Engineer: How does this 81-residue minibinder sit on its target, a ribosomal-protein-alanine N-acetyltransferase?

Target: MPDPRLRSLGPADLAILDALEQASQAQPGSRRQLAEVLADARRVVLGIEVEGRLVGQAVVARQPFDAELESIAVSPGWRRRGLAHRLLEAVIEQARAWGGERLLLEVRAGNVAALTLYRRAGWHEDGRRRGYYPPWPGEGRAEGRRGEEREDAVLMSRRL

Starting design: NEYLNAQVRLIEKQLELLVEDLKSMNKKQKLAFIKAGQGFVKRRFKEIYKKLDEEGRKEAKKIQKGFEEFLKNVEEEVKKL

Predicted starting complex, target first:
């Protein structure tokens, strides 16, 4: 039962963050986008490591007097072990250290697991944006055609 | 007063971040950000007062005025641009 370790990631961590992004996200960000996030003074990228391997990450950004959780992911082989909750705790601590009032996020309406995690961690729903998320890419031309049903975003916040 | 001091440090941090963020903004954006900061100071002190006795509130009022004067000075500097 190895003890997970939390730390902030910097530009030197680009390669391992990119590898995690490819393994954990259905539509991973580009390496250039990840480099920009790692270099952005308004953002902190938190990593959770087990036995020296990066197995989860979260991106938290400061905004005027609030913070936003922009991304959170755990490697598929490491899910359902409380690591996402550990990352959320570190995100909350970072947002509190900035002195913000609320911690905001947006999540796909169909992502029941994430909604459950956030509600248990003290987030509540503020509203929705209709059709905010694109549909998953289909196979072939028919599956990728314009006009496929988009998914709503659930807007949530937590007091800090 | 440990509670008041901790809250003041958090407000100071937020205002430091505000000033840093202004560097990447045009004049209209800067003025909007400063107004948001003025509102933030008022909201934080409203909550802070609820947790202080009369002596602490007297101290907190002086500190609040200092933050408000700082933001007013920043606002005046931006208006001259």
């Amino acid at each position: 039962m190895p003890d997970p370790r939390l730390r902030s990631l910097g530009p030197a961590d680009l390669a391992i963050l990119d590898a995690l992004e490819q393994a954990s996200q259905a539509q991973p960000g580009s390496r250039r986008q990840l480099a920009e996030v790692l270099a952005d003074a308004r953002r902190v990228v938190l990593g959770i490591e087990v036995e020296g391997r990066l197995v989860g990450q979260a991106v938290v950004a400061r905004q005027p007097f609030d913070a936003e959780l922009e991304s959170i992911a755990v490697s598929p082989g490491w899910r359902r072990r409380g690591l996402a909750h550990r990352l959320l705790e570190a995100v909350i601590e970072q947002a509190r250290a900035w002195g913000g009032e609320r911690l905001l996020l947006e999540v796909r309406a169909g992502n029941v697991a994430a909604l459950t995690l956030y509600r248990r961690a003290g987030w509540h729903e503020d509203g929705r944006r209709r059709g905010y998320y694109p549909p998953w890419p289909g196979e072939g031309r028919a599956e990728g055609r314009r006009g496929e049903e988009r998914e709503d975003a659930v807007l949530m916040s937590r007091r800090l | 007063n440990e509670y008041l001091n901790a809250q003041v440090r958090l407000i100071e941090k937020q205002l430091e971040l505000l000033v840093e963020d202004l560097k990447s903004m045009n004049k209209k954006q800067k003025l909007a950000f400063i107004k948001a900061g003025q509102g933030f100071v008022k909201r934080r002190f409203k909550e802070i007062y609820k947790k202080l006795d009369e002596e602490g509130r007297k101290e907190a009022k002086k500190i609040q005025k200092g933050f408000e004067e700082f933001l007013k000075n920043v606002e005046e500097e931006v208006k001259k641009l």

Analyst: It uses two helices. On the first, Leu10, Lys13 and Gln14 meet the target around Trp98 and Gly99. Leu17 rests against the target's Arg62 and Leu18 against its Phe65, while Asp21 forms salt bridges with its Arg42 and Arg62. From the second helix, Phe33, Ala36 and Phe40 cover the target's Pro64–Phe65 loop, and Arg43 pairs with its Glu101. All structures and binding effects here are predicted from modelled interfaces, not measured.

Engineer: Is the mutant with L17I and L18V predicted to improve on the starting design?

Analyst: No, it is a predicted step backward. The leucines lie against the target's Arg62 and Phe65, and the mutant finds no reliable placement. Both replacements branch near the backbone, which may suit this helix poorly, but their effects can't be separated.

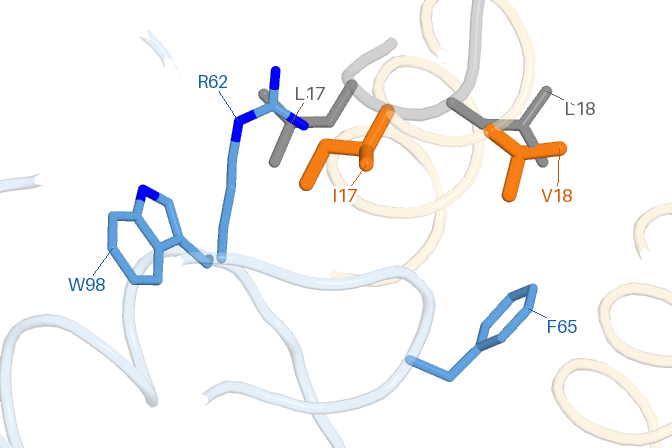
L17I and L18V near the target's Arg62, Phe65 and Trp98, with old side chains gray, new ones orange and target residues blue. Dashes in these pictures mark polar contacts in a single prediction; a bond that most other predictions lack is treated as absent in the text.

Engineer: Does L10F with A36L reduce binding?

Analyst: Yes, predicted binding drops. Leu10 touches the target's Gly99 and Ala36 its Phe65, whereas the mutant's position is uncertain. Either larger side chain might crowd the interface.

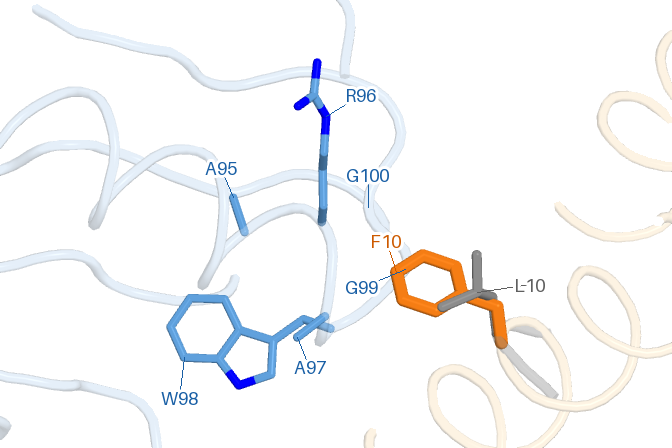
L10F laid onto the parent's pose, near the target's Ala97, Trp98 and Gly99.

Engineer: Does L10P tend to improve or spoil binding?

Analyst: It tends to improve predicted binding, and this mutant becomes the parent, the design that further changes build on. Proline touches the target's Gly99 just as leucine does, so the contacts don't explain the gain. Its compact, rigid ring may suit this part of the first helix.

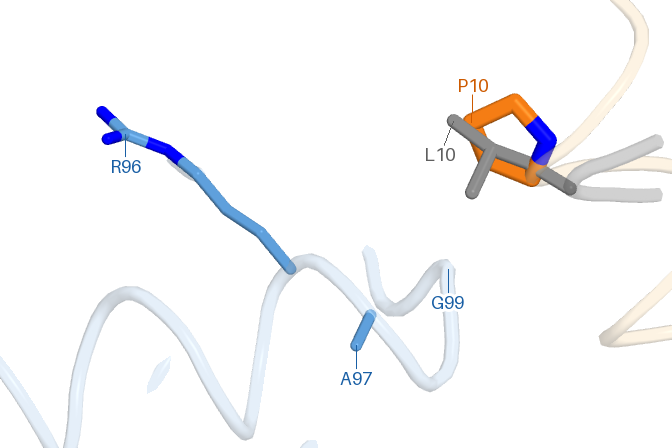
L10P beside the target's Arg96, Ala97 and Gly99.

Engineer: With Q14N and F33V, is binding tightened or loosened?

Analyst: Tightened, by the look of the prediction, and both changes are carried forward. Gln14 hydrogen-bonds to the target's backbone at Phe65 and Trp98. The shorter Asn14 keeps the Trp98 bond and instead engages the target's Arg62 and Pro64 backbone. On the second helix, Phe33 covers the target's Pro64 and Phe65, while Val33 only grazes Phe65.

Neighbours shift too. The binder's Lys13 moves from Trp98 to Arg62, Pro10 moves from Gly99 to Trp98, Leu17 adds Arg42 and Pro64, and Asp21 loses its bridge to Arg62. The new hydrogen bonds are a plausible cause, but neither change alone can take the credit.

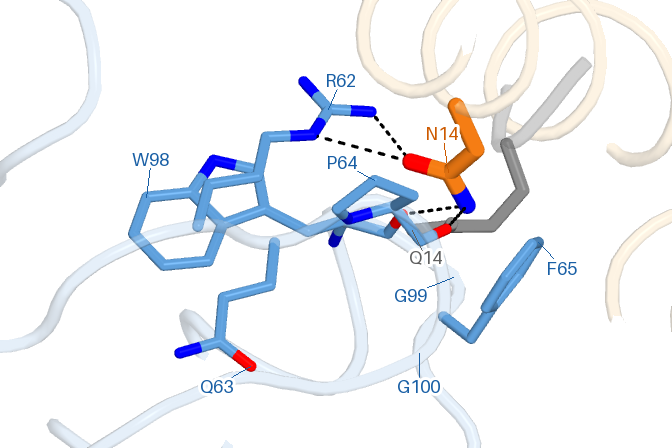
Q14N among the target's Arg62, Pro64, Phe65 and Trp98.

Engineer: True or false: N14V would cost the binder some binding.

Analyst: True, much of the predicted binding is lost. Valine lies against the target's Phe65 and Gly99, but its side chain cannot make asparagine's hydrogen bonds. The binder's Lys13, Leu17 and Asp21 revert toward their earlier contacts, and its Ser24 gains a hydrogen bond to the target's Arg42. This suggests that Asn14 holds the helix in the parent's arrangement.

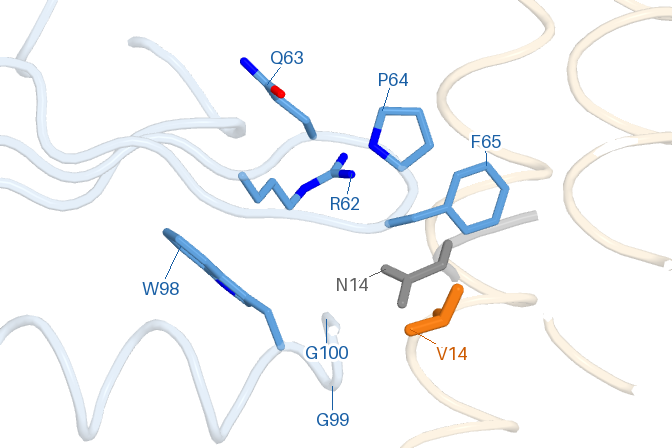
N14V near the target's Arg62, Pro64, Phe65 and Gly99.

Engineer: Is L18Y predicted to be an improvement on the parent?

Analyst: No, it is a large predicted step backward. Leu18 nestles against the target's Pro64 and Phe65, a nonpolar patch that suits it. The tyrosine mutant has no dependable pose, perhaps because the ring needs too much room.

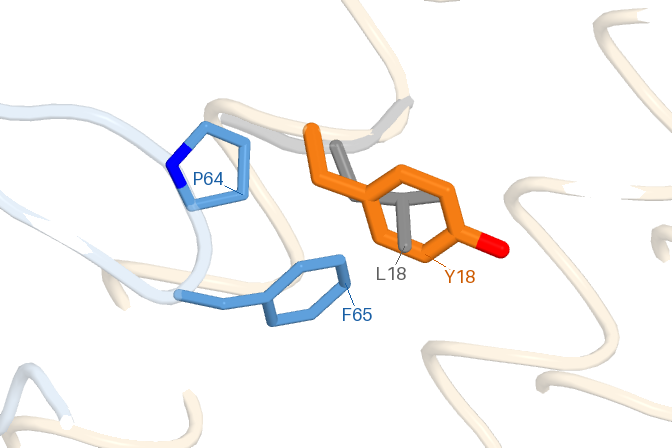
L18Y laid onto the parent's pose, beside the target's Pro64 and Phe65.

Engineer: Does L17F reduce binding?

Analyst: Yes, it sharply reduces predicted binding. Leu17 fits against the target's Arg42, Arg62 and Pro64, and with phenylalanine no convincing complex emerges. Arginine stems offer nonpolar surface, but a broad, flat ring may be the wrong shape here.

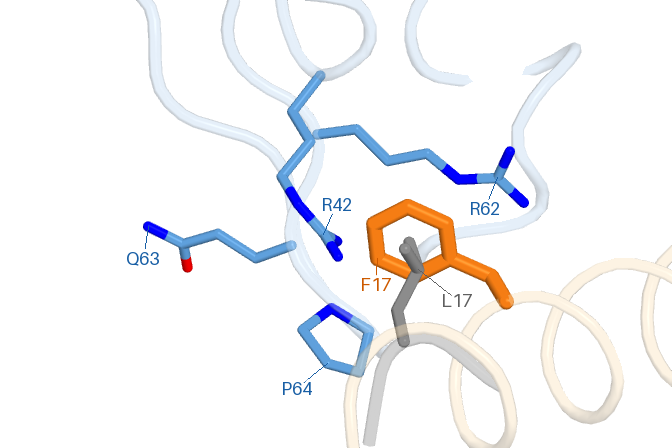
L17F near the target's Arg42, Arg62 and Pro64.

Engineer: Does N14K tend to improve or spoil binding?

Analyst: It tends to spoil predicted binding badly, leaving the pose unresolved. Asparagine's short amide both donates and accepts hydrogen bonds. Lysine is longer, only donates, and would probably bring positive charge close to the target's Arg62.

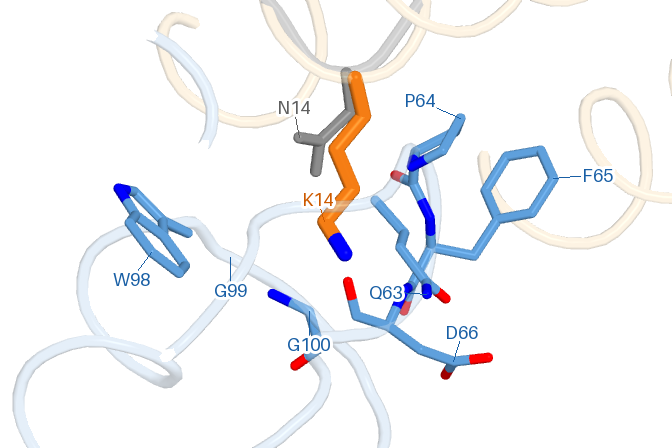
N14K laid onto the parent's pose, near the target's Pro64, Phe65 and Trp98.

Engineer: With P10E, is binding tightened or loosened?

Analyst: Greatly loosened, according to the prediction. Pro10 leans on the target's Trp98, whereas the glutamate mutant doesn't settle into a clear position. A flexible, charged side chain is probably a poor partner for that aromatic surface.

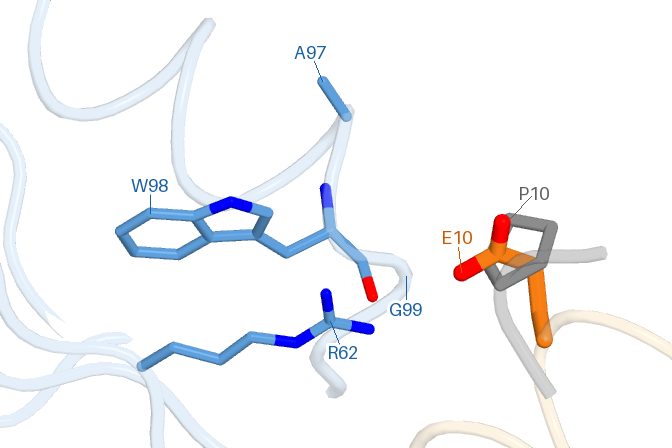
P10E near the target's Arg62, Trp98 and Gly99.

Engineer: True or false: L18I with D21Y would cost some binding.

Analyst: True, and the predicted loss is large. Ile18 keeps leucine's contacts with the target's Pro64 and Phe65. Tyr21 reaches Pro64 but gives up aspartate's salt bridge to the target's Arg42. That lost charge pair is the more visible suspect, though isoleucine's shape could contribute.

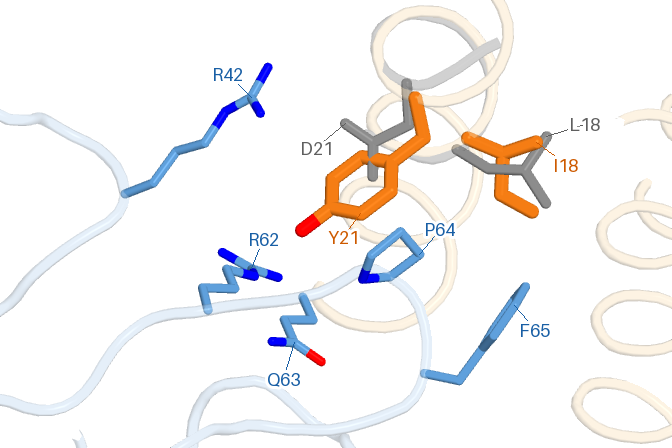
D21Y and L18I near the target's Arg42, Pro64 and Phe65.

Engineer: Is the mutant with P10Y and N14E predicted to beat the parent?

Analyst: No, it is predicted to fall far behind, with no trustworthy placement. It replaces both the proline against the target's Trp98 and the asparagine bonded to its Arg62 and backbone. Charged glutamate cannot donate to backbone carbonyls, and tyrosine is bulky, so either could be responsible.

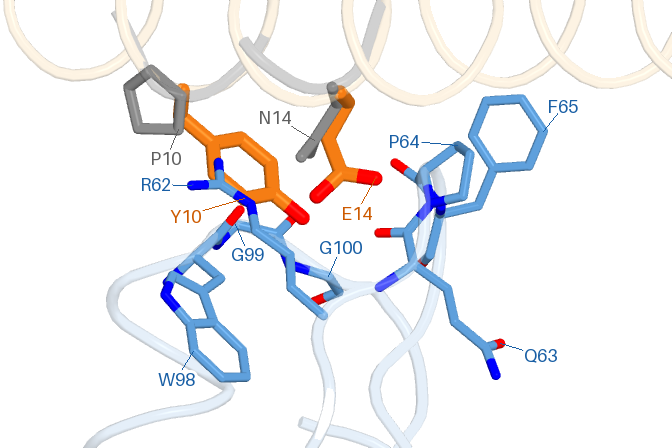
N14E and P10Y laid onto the parent's pose, near the target's Arg62, Pro64 and Trp98.

Engineer: Does L17Y reduce binding?

Analyst: Yes, predicted binding falls steeply. Leucine's fit against the target's Arg42, Arg62 and Pro64 gives way to an uncertain pose. As with phenylalanine, the ring may not fit, and adding a hydroxyl brings no rescue.

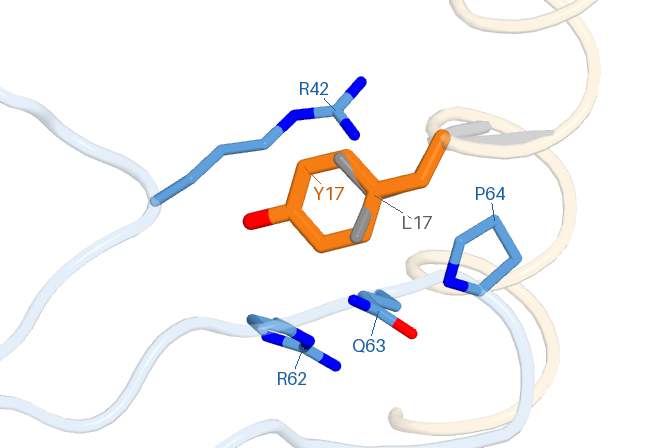
L17Y laid onto the parent's pose, near the target's Arg42, Arg62 and Pro64.

Engineer: Does P10D tend to improve or spoil binding?

Analyst: It tends to spoil it severely in the prediction, and no firm pose replaces the one with proline against the target's Trp98. Shorter aspartate fails as glutamate does, which suggests trouble with the charge or with losing proline's ring.

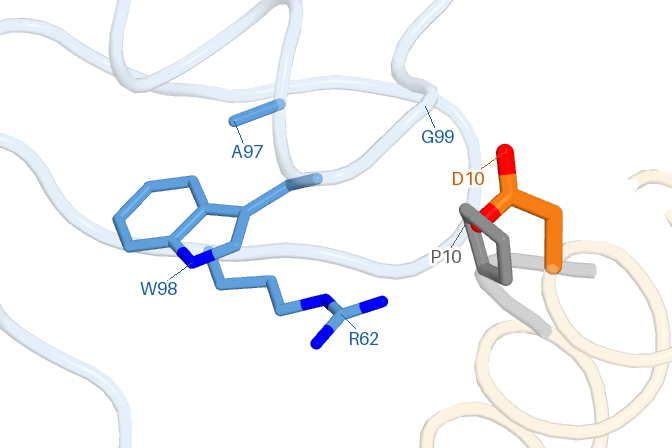
P10D near the target's Arg62, Trp98 and Gly99.

Engineer: With L17D, is binding tightened or loosened?

Analyst: Much loosened, by the look of the prediction, with the pose in doubt. An acid might seem to suit the target's Arg42 and Arg62, but leucine's nonpolar contact with them apparently matters more than an opposite charge.

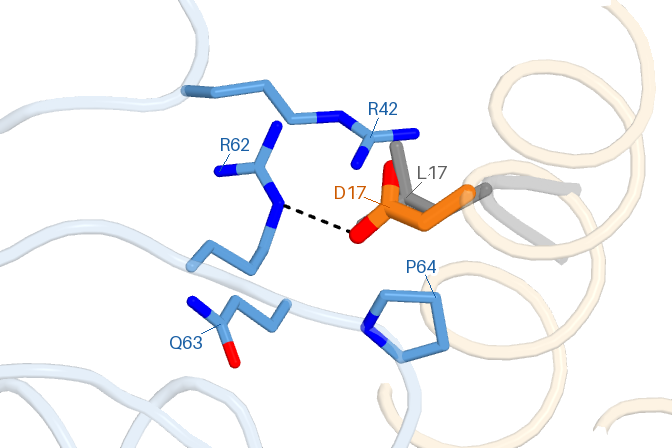
L17D near the target's Arg42, Arg62 and Pro64.

Engineer: True or false: R43Y would cost some binding.

Analyst: True, predicted binding is lost. On the second helix, Arg43 forms a salt bridge with the target's Glu101, while tyrosine merely rests against it. The binder's Arg44 gains a hydrogen bond to the target's Gly99 backbone, which seemingly doesn't make up for the charge pair.

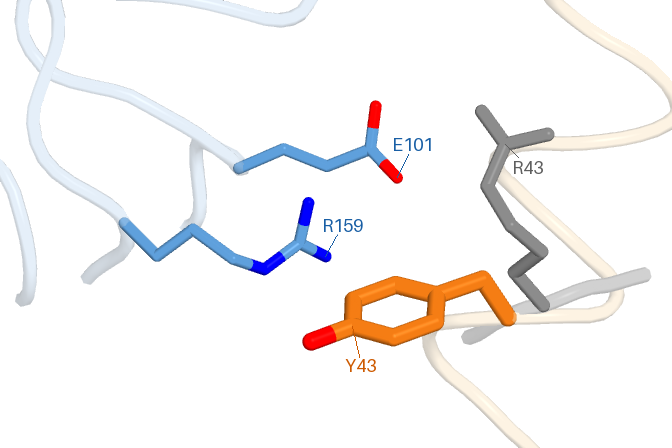
R43Y near the target's Glu101 and Arg159.

Engineer: Is L17S predicted to improve on the parent?

Analyst: No, it is a big predicted step backward, without a credible pose. Small, polar serine probably leaves unfilled the space that leucine occupies beside the target's Arg42, Arg62 and Pro64. With larger and charged replacements also faring badly, the spot appears to need both leucine's shape and its nonpolar character.

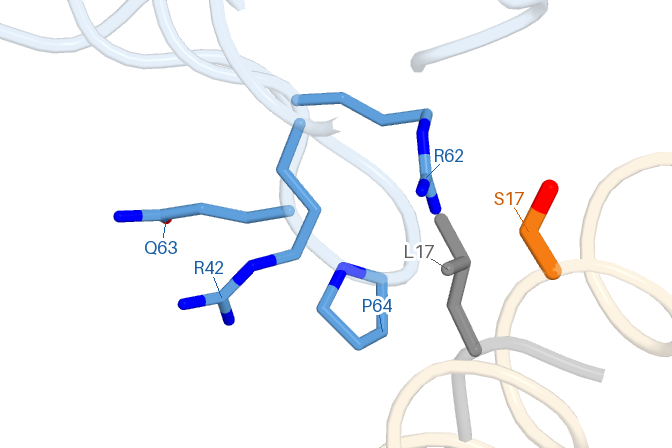
L17S near the target's Arg42, Arg62 and Pro64.

Engineer: Does F40Y reduce binding?

Analyst: No, it increases predicted binding, and this mutant becomes the parent. Tyrosine keeps phenylalanine's contacts with the target's Phe65 and Glu101 and adds a hydrogen bond to its Gly99 backbone. The binder's Arg44 also comes to touch Gly99, while Leu17 slips off the target's Pro64. The gain probably comes from adding a hydroxyl to a ring that already fits.

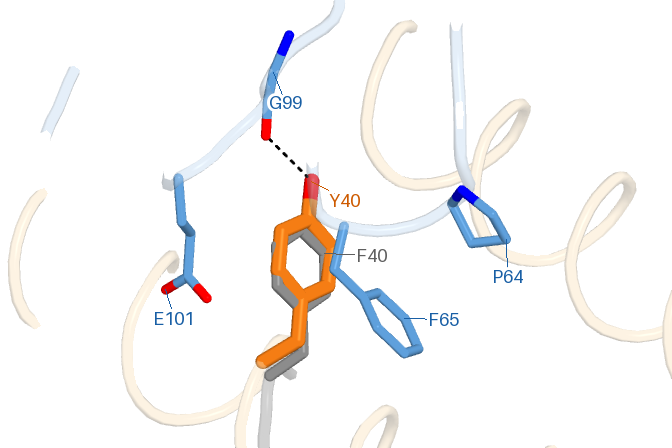
F40Y near the target's Phe65, Gly99 and Glu101.

Engineer: Does E20H tend to improve or spoil binding?

Analyst: It seems to do neither in the prediction, so the parent keeps Glu20. Glutamate forms a salt bridge with the target's Arg42, which histidine hardly reaches. The bridge may be dispensable because the binder's Asp21 also pairs with that arginine.

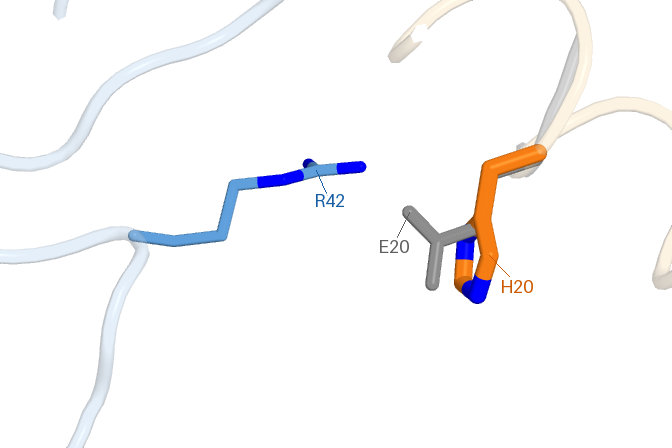
E20H beside the target's Arg42.

Engineer: Which design comes out best overall?

Analyst: The one carrying L10P, Q14N, F33V and F40Y. It is predicted to bind far better than the start, and its interface is modelled with confidence.

Final design: NEYLNAQVRPIEKNLELLVEDLKSMNKKQKLAVIKAGQGYVKRRFKEIYKKLDEEGRKEAKKIQKGFEEFLKNVEEEVKKL

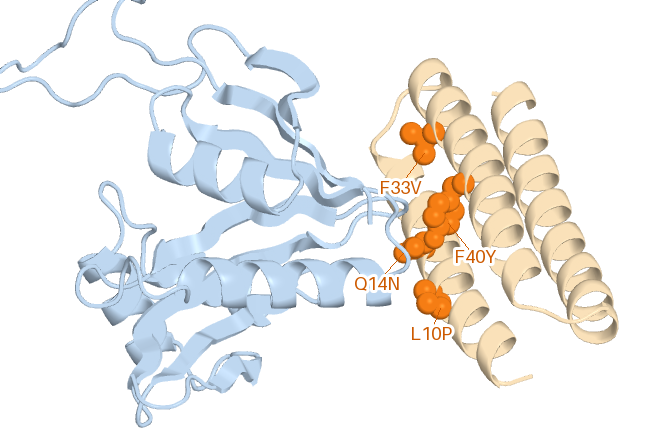
The final complex, with the target pale blue, the binder pale orange and side chains that differ from the start as orange spheres.

Engineer: What does this target want from a binder?

Analyst: The predictions favor a close-fitting first helix. That means compact proline at binder position 10 against the target's Trp98, asparagine at 14 bonding to its Arg62 and backbone, leucine at 17 against its Arg42 and Arg62, and leucine at 18 against its Pro64 and Phe65. On the second helix, they favor tyrosine at 40, touching the target's Phe65 and bonding to its Gly99 backbone, and a positive side chain at 43 for its Glu101.

An acid at binder position 21, alanine at 36 and valine at 33 are reasonable to keep, though the evidence for each comes from paired changes. Position 20 tolerates histidine. The predictions argue against acids at 10, valine or lysine at 14, aromatic rings at 17 or 18, and small polar or acidic side chains at 17.